Scientist: How does an antibody grip a site where a loop crowded with both acidic and basic side chains runs beside greasy patches on helices? The target is a transcriptional regulator from Enterobacteriaceae, and the binder is an Fv, numbered sequentially along each chain.

The target sequence is MTLTQIHALLAVLEYGGFTEASKRLYMTQSAVSQAISALEDELGVDILIRERRKEIEITAAGSRIVRHLRAIQRDVNAVKEIAEQEKTNPTRTLRIGCFPSACACILPRCDSLF

The starting binder is VH: QVQLQQSRAELARPGASVKMSCKASGYIFELHTMQWVKQRPGQALEWIGYILIYTQYVKNNQKFKDKATLTADKSSSTAYMQLSSLTSDDSAVYYCARRKSNKAYWGQGTTLTVSS VL: DIVLTQSPAILSVTPGDSVSLSCRASQSVDDDLHWYQQRSHESPRLLITYANRLASGIPSRFSGNGSGTDFTLNINSVETEDFGMYFCQQDDDYPDTFGGGTKLEIK

Structure prediction before any mutation:
Amino acid sequence: MTLTQIHALLAVLEYGGFTEASKRLYMTQSAVSQAISALEDELGVDILIRERRKEIEITAAGSRIVRHLRAIQRDVNAVKEIAEQEKTNPTRTLRIGCFPSACACILPRCDSLF
Amino acid sequence: QVQLQQSRAELARPGASVKMSCKASGYIFELHTMQWVKQRPGQALEWIGYILIYTQYVKNNQKFKDKATLTADKSSSTAYMQLSSLTSDDSAVYYCARRKSNKAYWGQGTTLTVSS
Amino acid sequence: DIVLTQSPAILSVTPGDSVSLSCRASQSVDDDLHWYQQRSHESPRLLITYANRLASGIPSRFSGNGSGTDFTLNINSVETEDFGMYFCQQDDDYPDTFGGGTKLEIK
């Protein structure tokens, strides 16, 4: 299971089809379809319903799986964000990091936190 | 038993907006699309667009891009269509519909009358 | 947009007659052509899907044929409940489009 496969599946769902997903990902439609098929083959279940219609529908198993794939994508994005924060503050070794709502500043507010 | 129950008839003035509903039952609402269709009296049906409920992705007919806004509430199994900047041309019956394989399900229609 | 042209516009018949309704597409829609019936003051009802597949719950007196651009809906031995409007619809390419309809009326 690869991040490219996850991204392809989530893009098809978000953009409503293979054509728009392929444009947004700078991939061919066949490459998008192959990535999703490979993911489904590895998992042993269908995630998308690919009837002759162009509209994308989701299997019941697929809807449960996609919730977890979205969580994986969020964690990948969080890793990238942390790395960017380190580049913005390369000299900071004692920084107090706060995401909204999930992190309260424990010390008096220090400027330039994020 | 699949049912699509649409909201009651609407009377509106030009320039107003209306929001009509389509409540689904008898299937897993969020796994599928909901179509919207317009029919003026004595005329052919016009496809407005669909919403993929799971992601809230909307595909509009370009003709209705600035007229109709499609949304859905997964928790109430209800799809919505808002029509904005109403004119007399918007007076019609509006249907929600779902087609799966060799079956189709249509709401009973919501009649919109726009009068000065 | 794909234009669907239906003919005739009006077809007057006596119950028991057999009829054929035509739908022609402005470009090929393969077999992505569907037939609907709409009785007066009712919602549309799917009759035929994918050109020739009978929809669930539809009597076998209805049948469809064609592919590409030329499609036909057949009604063998019209019954009194069959009077109303008939539309073809394509979903091969966006936007989905409908034909102007054929009115089947009692003679």
């Amino acid at each position: 299971m690869t991040l490219t496969q996850i991204h392809a599946l989530l893009a098809v769902l978000e953009y409503g089809g293979f054509t728009e997903a392929s444009k947004r990902l700078y991939m061919t439609q066949s490459a998008v379809s192959q990535a999703i098929s490979a993911l489904e083959d590895e998992l042993g279940v269908d995630i998308l319903i690919r009837e002759r219609r162009k509209e994308i529908e989701i299997t019941a198993a697929g809807s449960r799986i996609v919730r977890h794939l979205r969580a994986i994508q969020r964690d990948v994005n969080a890793v990238k964000e942390i790395a960017e924060q380190e580049k913005t503050n390369p000299t900071r070794t004692l920084r107090i990091g706060c995401f909204p709502s999930a992190c309260a500043c424990i010390l008096p507010r220090c400027d330039s936190l994020f | 038993q699949v049912q699509l129950q649409q909201s009651r008839a609407e009377l509106a003035r030009p320039g107003a907006s209306v929001k009509m509903s389509c409540k689904a039952s008898g299937y897993i609402f969020e796994l599928h699309t909901m179509q919207w269709v317009k029919q003026r009296p004595g005329q052919a049906l016009e496809w407005i667009g669909y919403i993929l409920i799971y992601t809230q992705y909307v595909k509009n007919n370009q003709k209705f891009k600035d007229k109709a806004t499609l949304t859905a509430d997964k928790s109430s199994s209800t799809a919505y269509m808002q029509l904005s900047s109403l004119t007399s041309d918007d007076s019609a019956v509006y249907y929600c519909a779902r087609r799966k394989s060799n079956k189709a399900y249509w709401g009973q229609g919501t009649t919109l009358t726009v009068s000065s | 947009d794909i234009v669907l042209t239906q003919s005739p516009a009006i077809l007057s018949v006596t119950p028991g007659d057999s009829v054929s309704l035509s739908c022609r597409a402005s470009q090929s829609v393969d077999d992505d052509l569907h037939w609907y019936q709409q009785r007066s003051h009712e919602s549309p009802r799917l009759l035929i899907t994918y050109a020739n597949r009978l929809a669930s719950g539809i009597p076998s007196r209805f049948s469809g044929n064609g592919s590409g651009t030329d499609f036909t809906l057949n009604i063998n031995s019209v019954e009194t409940e069959d009077f109303g409007m008939y539309f073809c619809q394509q979903d091969d390419d966006y936007p989905d489009t409908f034909g102007g309809g054929t009115k089947l009326e009692i003679k």

Colleague: Every structure and binding effect here is a model's prediction, plausible but unmeasured. I call binder residues heavy or light, and all others belong to the target. Each variant is compared with the baseline, the best design so far.

Scientist: Take heavy Leu31Tyr, heavy Tyr54Ser and light Asp93Asn together. Heavy Leu31 rests on target Thr59 and Ala60 and makes a backbone hydrogen bond with Ile58. Heavy Tyr54 covers Ile58, Ser63, Val66 and Arg70, bonding to the Ser63 backbone, while light Asp93 grazes Lys54. Do these swaps damage the interface?

Colleague: Yes, predicted binding suffers greatly, and no reliable pose emerges. Losing the ring against the helix may contribute, but the swaps cannot be separated.

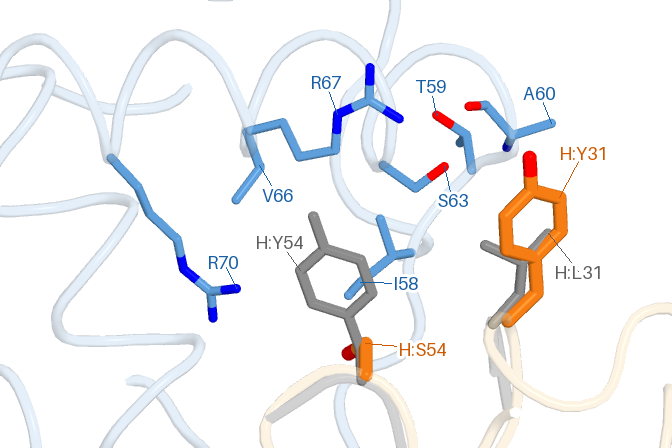
Heavy Leu31Tyr and Tyr54Ser laid onto the baseline pose near target Ile58, Ala60 and Val66, with old side chains gray, new ones orange and target residues blue. Here and below, any dashes link polar atoms that lie close in one sampled model; a bond that most other predictions lack is treated as absent in the text.

Scientist: What would you expect from heavy Gln35His, Tyr50Asp and Thr55Pro? Heavy Gln35 hydrogen-bonds to target Glu55, heavy Tyr50 lies against it, and heavy Thr55 touches Leu13 and bonds to its backbone.

Colleague: The model predicts much weaker binding, with no settled pose. Aspartate could repel Glu55, and proline has no hydrogen-bond donor for Leu13, though neither effect is isolated.

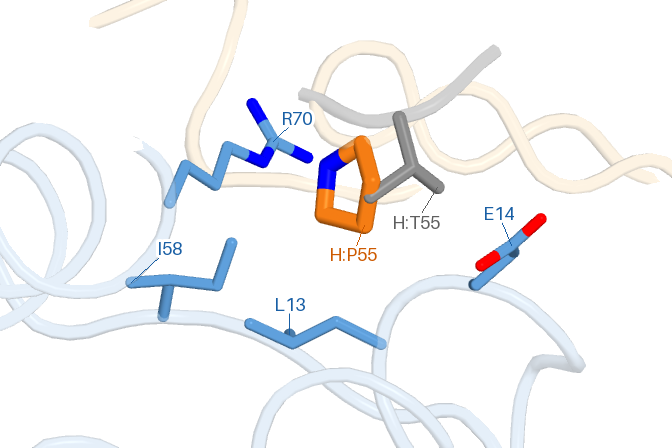
Heavy Thr55Pro laid onto the baseline pose near target Leu13 and Glu14.

Scientist: Is heavy Leu31Ser alone, at the contact with target Thr59 and Ala60, a gain, a loss or neutral?

Colleague: A large predicted loss, without a dependable pose. Serine could still make the backbone bond, so leucine's nonpolar side chain probably matters.

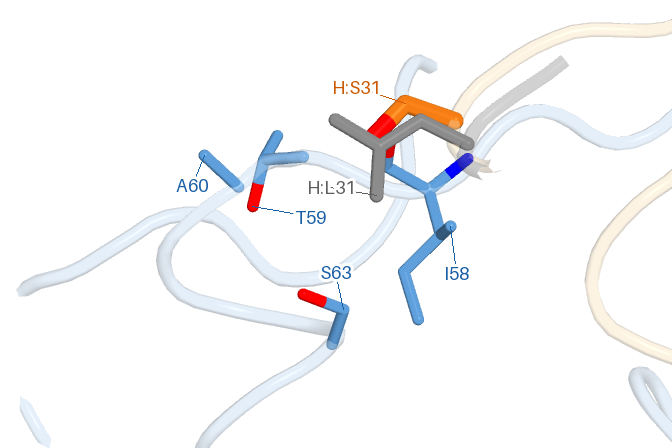
Heavy Leu31Ser beside target Ile58, Thr59 and Ala60.

Scientist: Light Asp91 bonds to target Lys54 through its backbone. Should light Asp91Trp keep, gain or lose binding?

Colleague: It is expected to keep it, so the baseline stays. The backbone bond survives, presumably being indifferent to the side chain. Heavy Arg99 leaves target Arg53 and pairs with Glu55, while heavy Lys100 loses its salt bridge to Glu51, changes that may cancel.

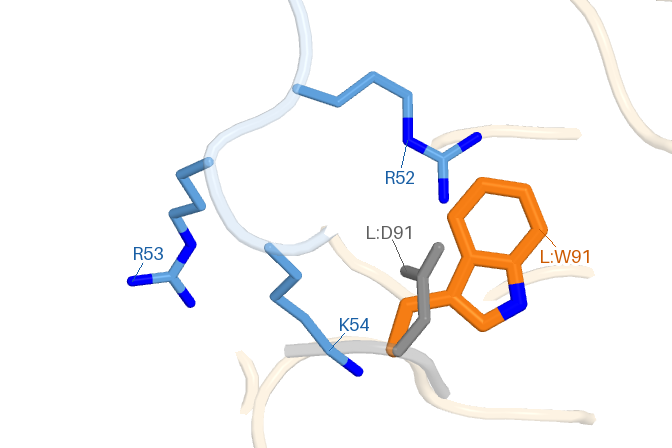
Light Asp91Trp near target Arg52, Arg53 and Lys54.

Scientist: Evaluate heavy Tyr50Lys, which replaces the ring against target Glu55: better, worse or equivalent?

Colleague: A far worse binder in the prediction, with no convincing pose. Lysine might seem to suit a glutamate, but the ring's flat surface apparently matters more.

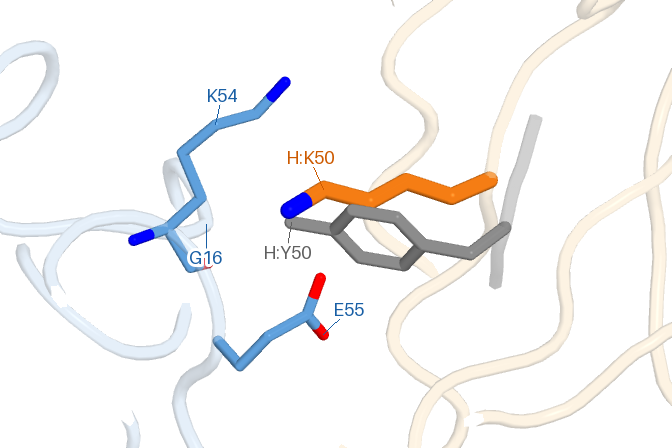
Heavy Tyr50Lys near target Lys54 and Glu55.

Scientist: Now combine heavy Tyr54Ser with light Asp31Tyr and Asp93Ser. The old residues respectively cover the target helix, form a salt bridge with Arg52 and brush Lys54. Is the interface harmed?

Colleague: Yes, predicted binding suffers badly, and the model cannot place the binder. Both a ring and a charge pair are removed, and either could be responsible.

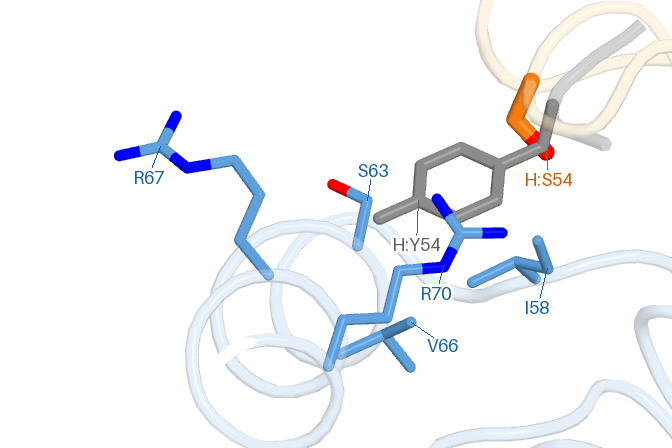
Heavy Tyr54Ser laid onto the baseline pose near target Ile58, Ser63, Val66 and Arg70.

Scientist: What should heavy Tyr54His alone do at that patch around target Ile58 and Val66?

Colleague: It is expected to weaken binding sharply, leaving the pose uncertain. Histidine is aromatic but smaller and more polar, so it may cover these greasy residues poorly.

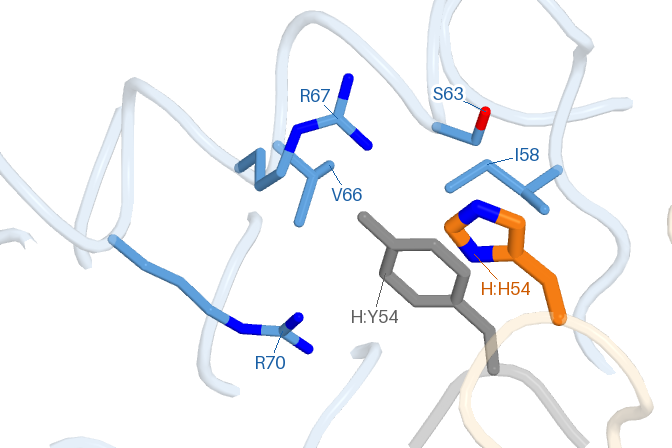
Heavy Tyr54His facing target Ile58, Ser63, Val66 and Arg70.

Scientist: Heavy Tyr57 lies over target Tyr15 and Gly16. How would you label heavy Tyr57Trp?

Colleague: A predicted loss. Tryptophan keeps those contacts and reaches Glu14, but heavy Thr33 loses its backbone bond to Glu57. The larger ring may nudge the binder out of register.

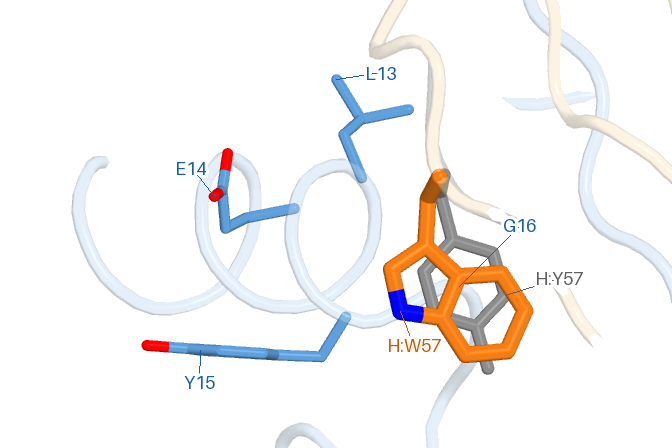
Heavy Tyr57Trp beside target Glu14, Tyr15 and Gly16.

Scientist: Heavy Gln56 has no steady contact with the target. Does heavy Gln56Asn keep, gain or lose binding?

Colleague: It is predicted to gain, and it becomes the baseline. Asparagine makes no steady contact either, and heavy Lys100 loses its bridge to Glu51, so the contacts don't explain the improvement.

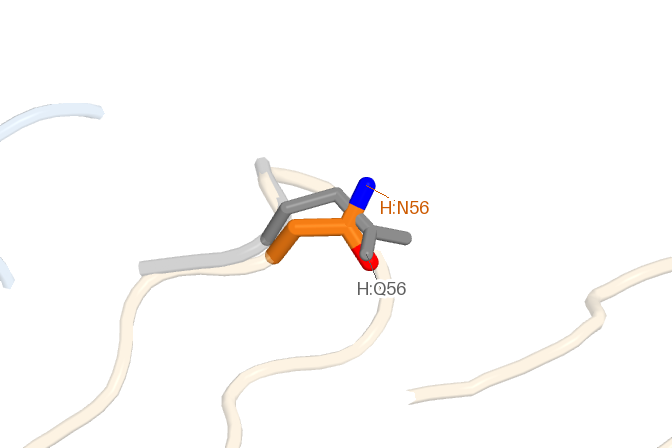
Heavy Gln56Asn, with no target residue close enough to draw.

Scientist: Evaluate heavy Tyr54Phe, heavy Tyr57Leu and light Asp32Tyr together. The tyrosines sit on the target helix and on Tyr15 and Gly16, while light Asp32 has no regular partner.

Colleague: A worse predicted binder. Heavy Phe54 keeps the packing and adds Arg70 but lacks the Ser63 bond, heavy Leu57 retains its neighbours, and light Tyr32 meets Arg52. Heavy Thr33 and Thr55 lose hydrogen bonds to Glu57 and Leu13, which may be the cost, though no single swap can be blamed.

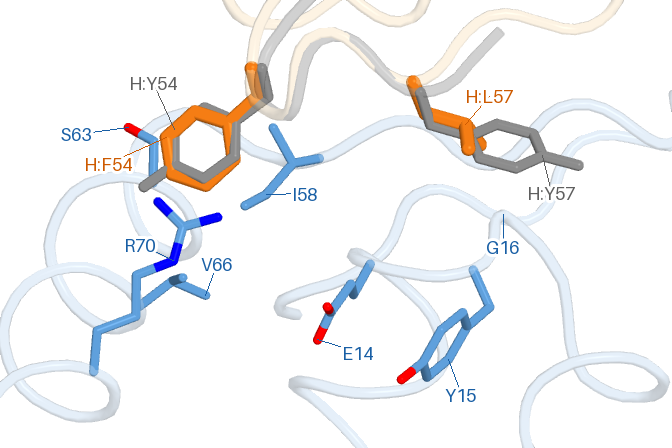
Heavy Tyr54Phe and Tyr57Leu near target Tyr15, Gly16, Ile58 and Val66.

Scientist: On this baseline, does heavy Tyr50Lys, taking the ring away from target Glu55, hurt the interface?

Colleague: Yes, predicted binding again falls steeply, with no trustworthy pose. An opposite charge still seems a poor substitute for the ring.

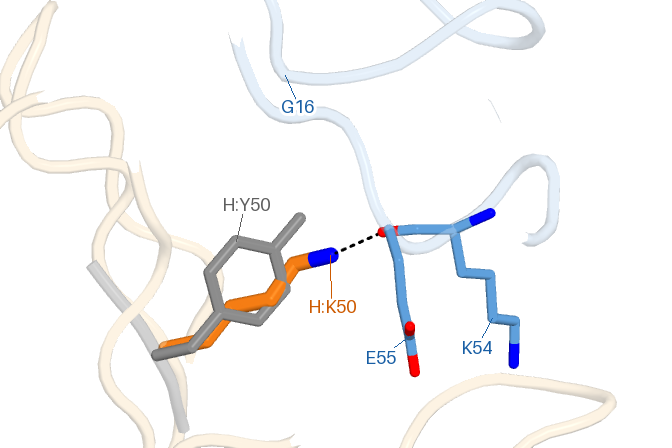
Heavy Tyr50Lys near target Gly16, Lys54 and Glu55.

Scientist: Heavy Thr33 bonds to target Glu57 through both backbone and side chain. What do you expect of heavy Thr33Pro?

Colleague: Far weaker binding is predicted. Proline touches Glu55 and Glu57 but has neither an amide hydrogen nor a hydroxyl to offer. Despite new contacts elsewhere, heavy His32 also loses Glu57, heavy Ser101 its backbone bond to Glu51, and light Asp96 its bridge to Lys54.

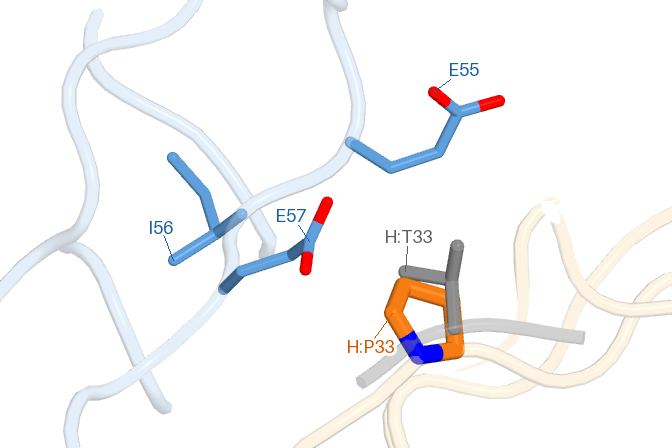
Heavy Thr33Pro beside target Glu55, Ile56 and Glu57.

Scientist: Label heavy Tyr57Asn, at the contact with target Tyr15 and Gly16.

Colleague: A large predicted loss, with no secure pose. Glycine leaves backbone exposed for a ring to lie on, and asparagine is probably too small and polar to cover it.

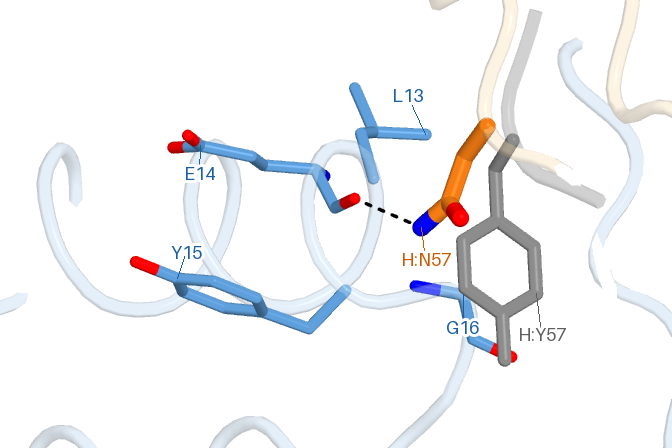
Heavy Tyr57Asn near target Tyr15 and Gly16.

Scientist: Would heavy Thr33Phe, replacing the threonine bonded to target Glu57, keep, gain or lose binding?

Colleague: It is expected to lose a great deal. The ring contacts Glu55 and Glu57, but both bonds to Glu57 vanish, as does the one from heavy Gln35 to Glu55. As with proline, packing apparently cannot replace hydrogen bonding here.

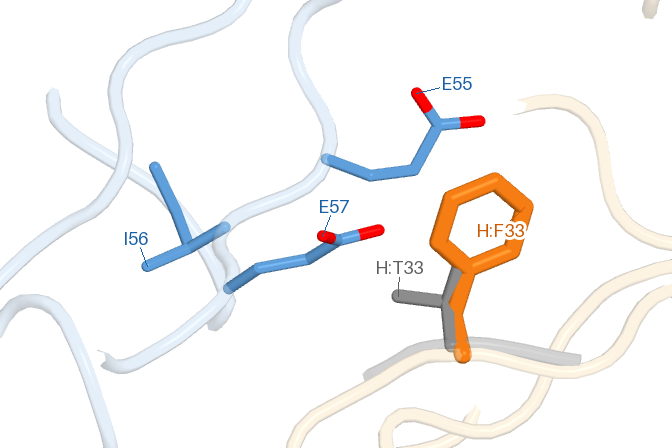
Heavy Thr33Phe beside target Glu55, Ile56 and Glu57.

Scientist: Evaluate heavy Leu52Ile with light Asp92Ser and Tyr94Trp. Heavy Leu52 touches target Ile56, light Asp92 skims Lys54, and light Tyr94 leans on that lysine.

Colleague: A much worse predicted binder, lacking a reliable pose. Altered branching or extra bulk might spoil the fit, but the cause is unresolved.

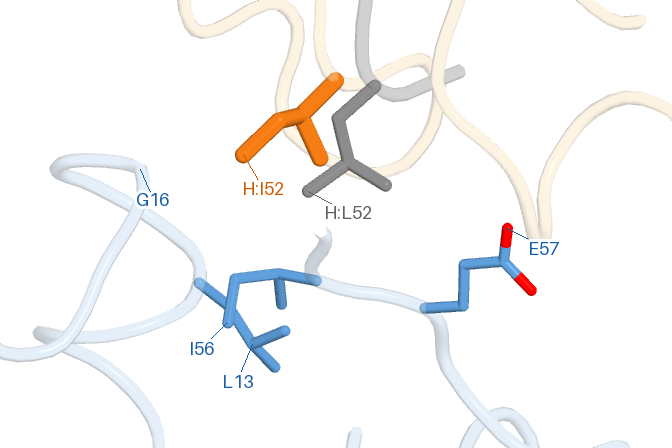
Heavy Leu52Ile near target Leu13, Ile56 and Glu57.

Scientist: Does heavy Leu52Phe alone, at that contact with target Ile56, damage the interface?

Colleague: No, it is predicted to benefit binding greatly, and this is the new baseline. Phenylalanine reaches Leu13, Glu57 and Ile58 as well as Ile56, though heavy Leu31 slips off Thr59. The ring seems to fill a largely nonpolar space that leucine left partly empty.

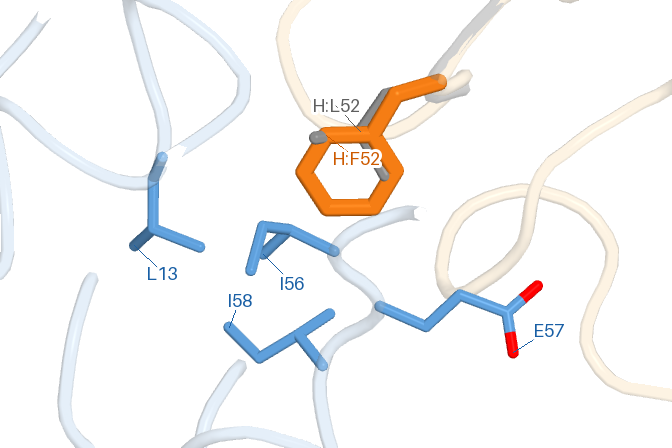
Heavy Leu52Phe among target Leu13, Ile56, Glu57 and Ile58.

Scientist: Heavy Tyr54 now covers target Ile58, Ser63 and Val66 and bonds to the Ser63 backbone. What should heavy Tyr54Asn do?

Colleague: It is expected to weaken binding. Asparagine keeps Ile58 and hydrogen-bonds to Arg70, and heavy Leu31 regains Thr59, but Ser63 and Val66 are uncovered. A polar bond seems not to repay the lost packing.

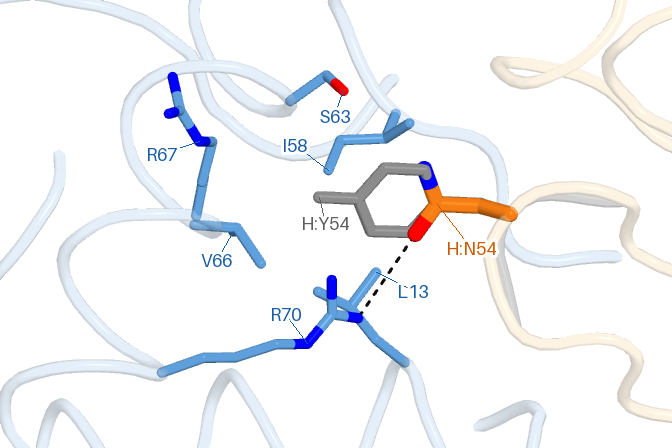
Heavy Tyr54Asn near target Ile58, Ser63, Val66 and Arg70.

Scientist: Label heavy Tyr54Phe, heavy Ser101Thr and light Asp96Tyr together. Heavy Tyr54 sits on the same helix patch, heavy Ser101 bonds to target Glu51, and light Asp96 pairs with Lys54 but lies near the like-charged Glu55.

Colleague: A predicted gain, carried forward. Heavy Phe54 gives up the Ser63 bond while extending its packing to Arg70, heavy Thr101 keeps the Glu51 bonds, and light Tyr96 lies against Glu55 and hydrogen-bonds to it. Heavy Leu31 recovers Thr59, and the backbone bond to Lys54 passes from light Asp91 to light Asp92. Relieving the repulsion may help, but credit belongs to the set, especially as heavy Tyr54Phe also appeared in a variant with a predicted loss.

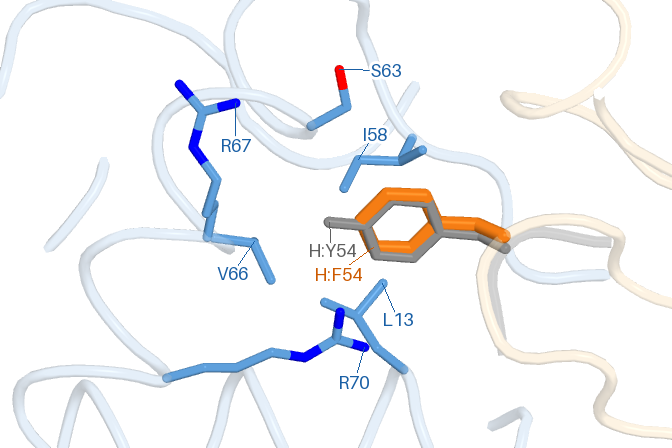
Heavy Tyr54Phe facing target Ile58, Ser63, Val66 and Arg70.

Scientist: Which design is best overall?

Colleague: That last one, with a confidently modelled interface and far better predicted binding than the start. It carries heavy Leu52Phe, Tyr54Phe, Gln56Asn and Ser101Thr, plus light Asp96Tyr.

Its sequence is VH: QVQLQQSRAELARPGASVKMSCKASGYIFELHTMQWVKQRPGQALEWIGYIFIFTNYVKNNQKFKDKATLTADKSSSTAYMQLSSLTSDDSAVYYCARRKTNKAYWGQGTTLTVSS VL: DIVLTQSPAILSVTPGDSVSLSCRASQSVDDDLHWYQQRSHESPRLLITYANRLASGIPSRFSGNGSGTDFTLNINSVETEDFGMYFCQQDDDYPYTFGGGTKLEIK

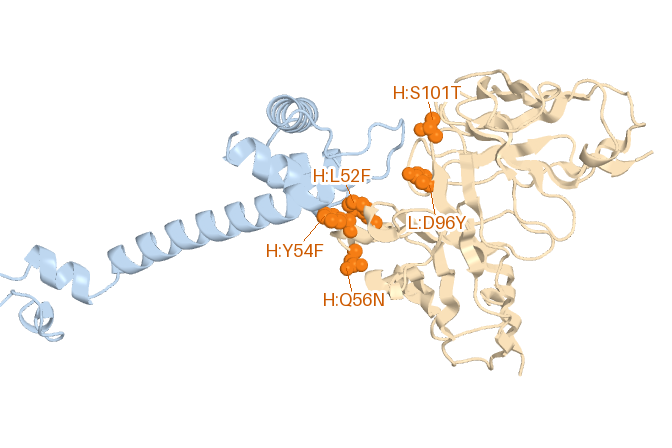
The final complex, target pale blue and binder pale orange, with side chains that differ from the start as orange spheres.

Scientist: So what does this target want from a binder?

Colleague: The predictions favor nonpolar cover around target Ile58: leucine at heavy 31, phenylalanine at heavy 52, and phenylalanine or tyrosine at heavy 54. They favor tyrosine at heavy 57 over Tyr15 and Gly16, and at heavy 50 against Glu55.

Along the charged loop they favor neutral hydrogen-bonding groups, above all heavy Thr33 at Glu57. The best model also has heavy Gln35 and light Tyr96 at Glu55, heavy Thr101 at Glu51, and light Asp31 and Asp32 pairing with Arg52, although their separate contributions are unknown.

They argue against smaller polar residues at heavy 31, 54 and 57, tryptophan at heavy 57, lysine at heavy 50, and proline or phenylalanine at heavy 33. Added bulk looks most useful where it fills nonpolar space and leaves the neighbouring hydrogen bonds intact.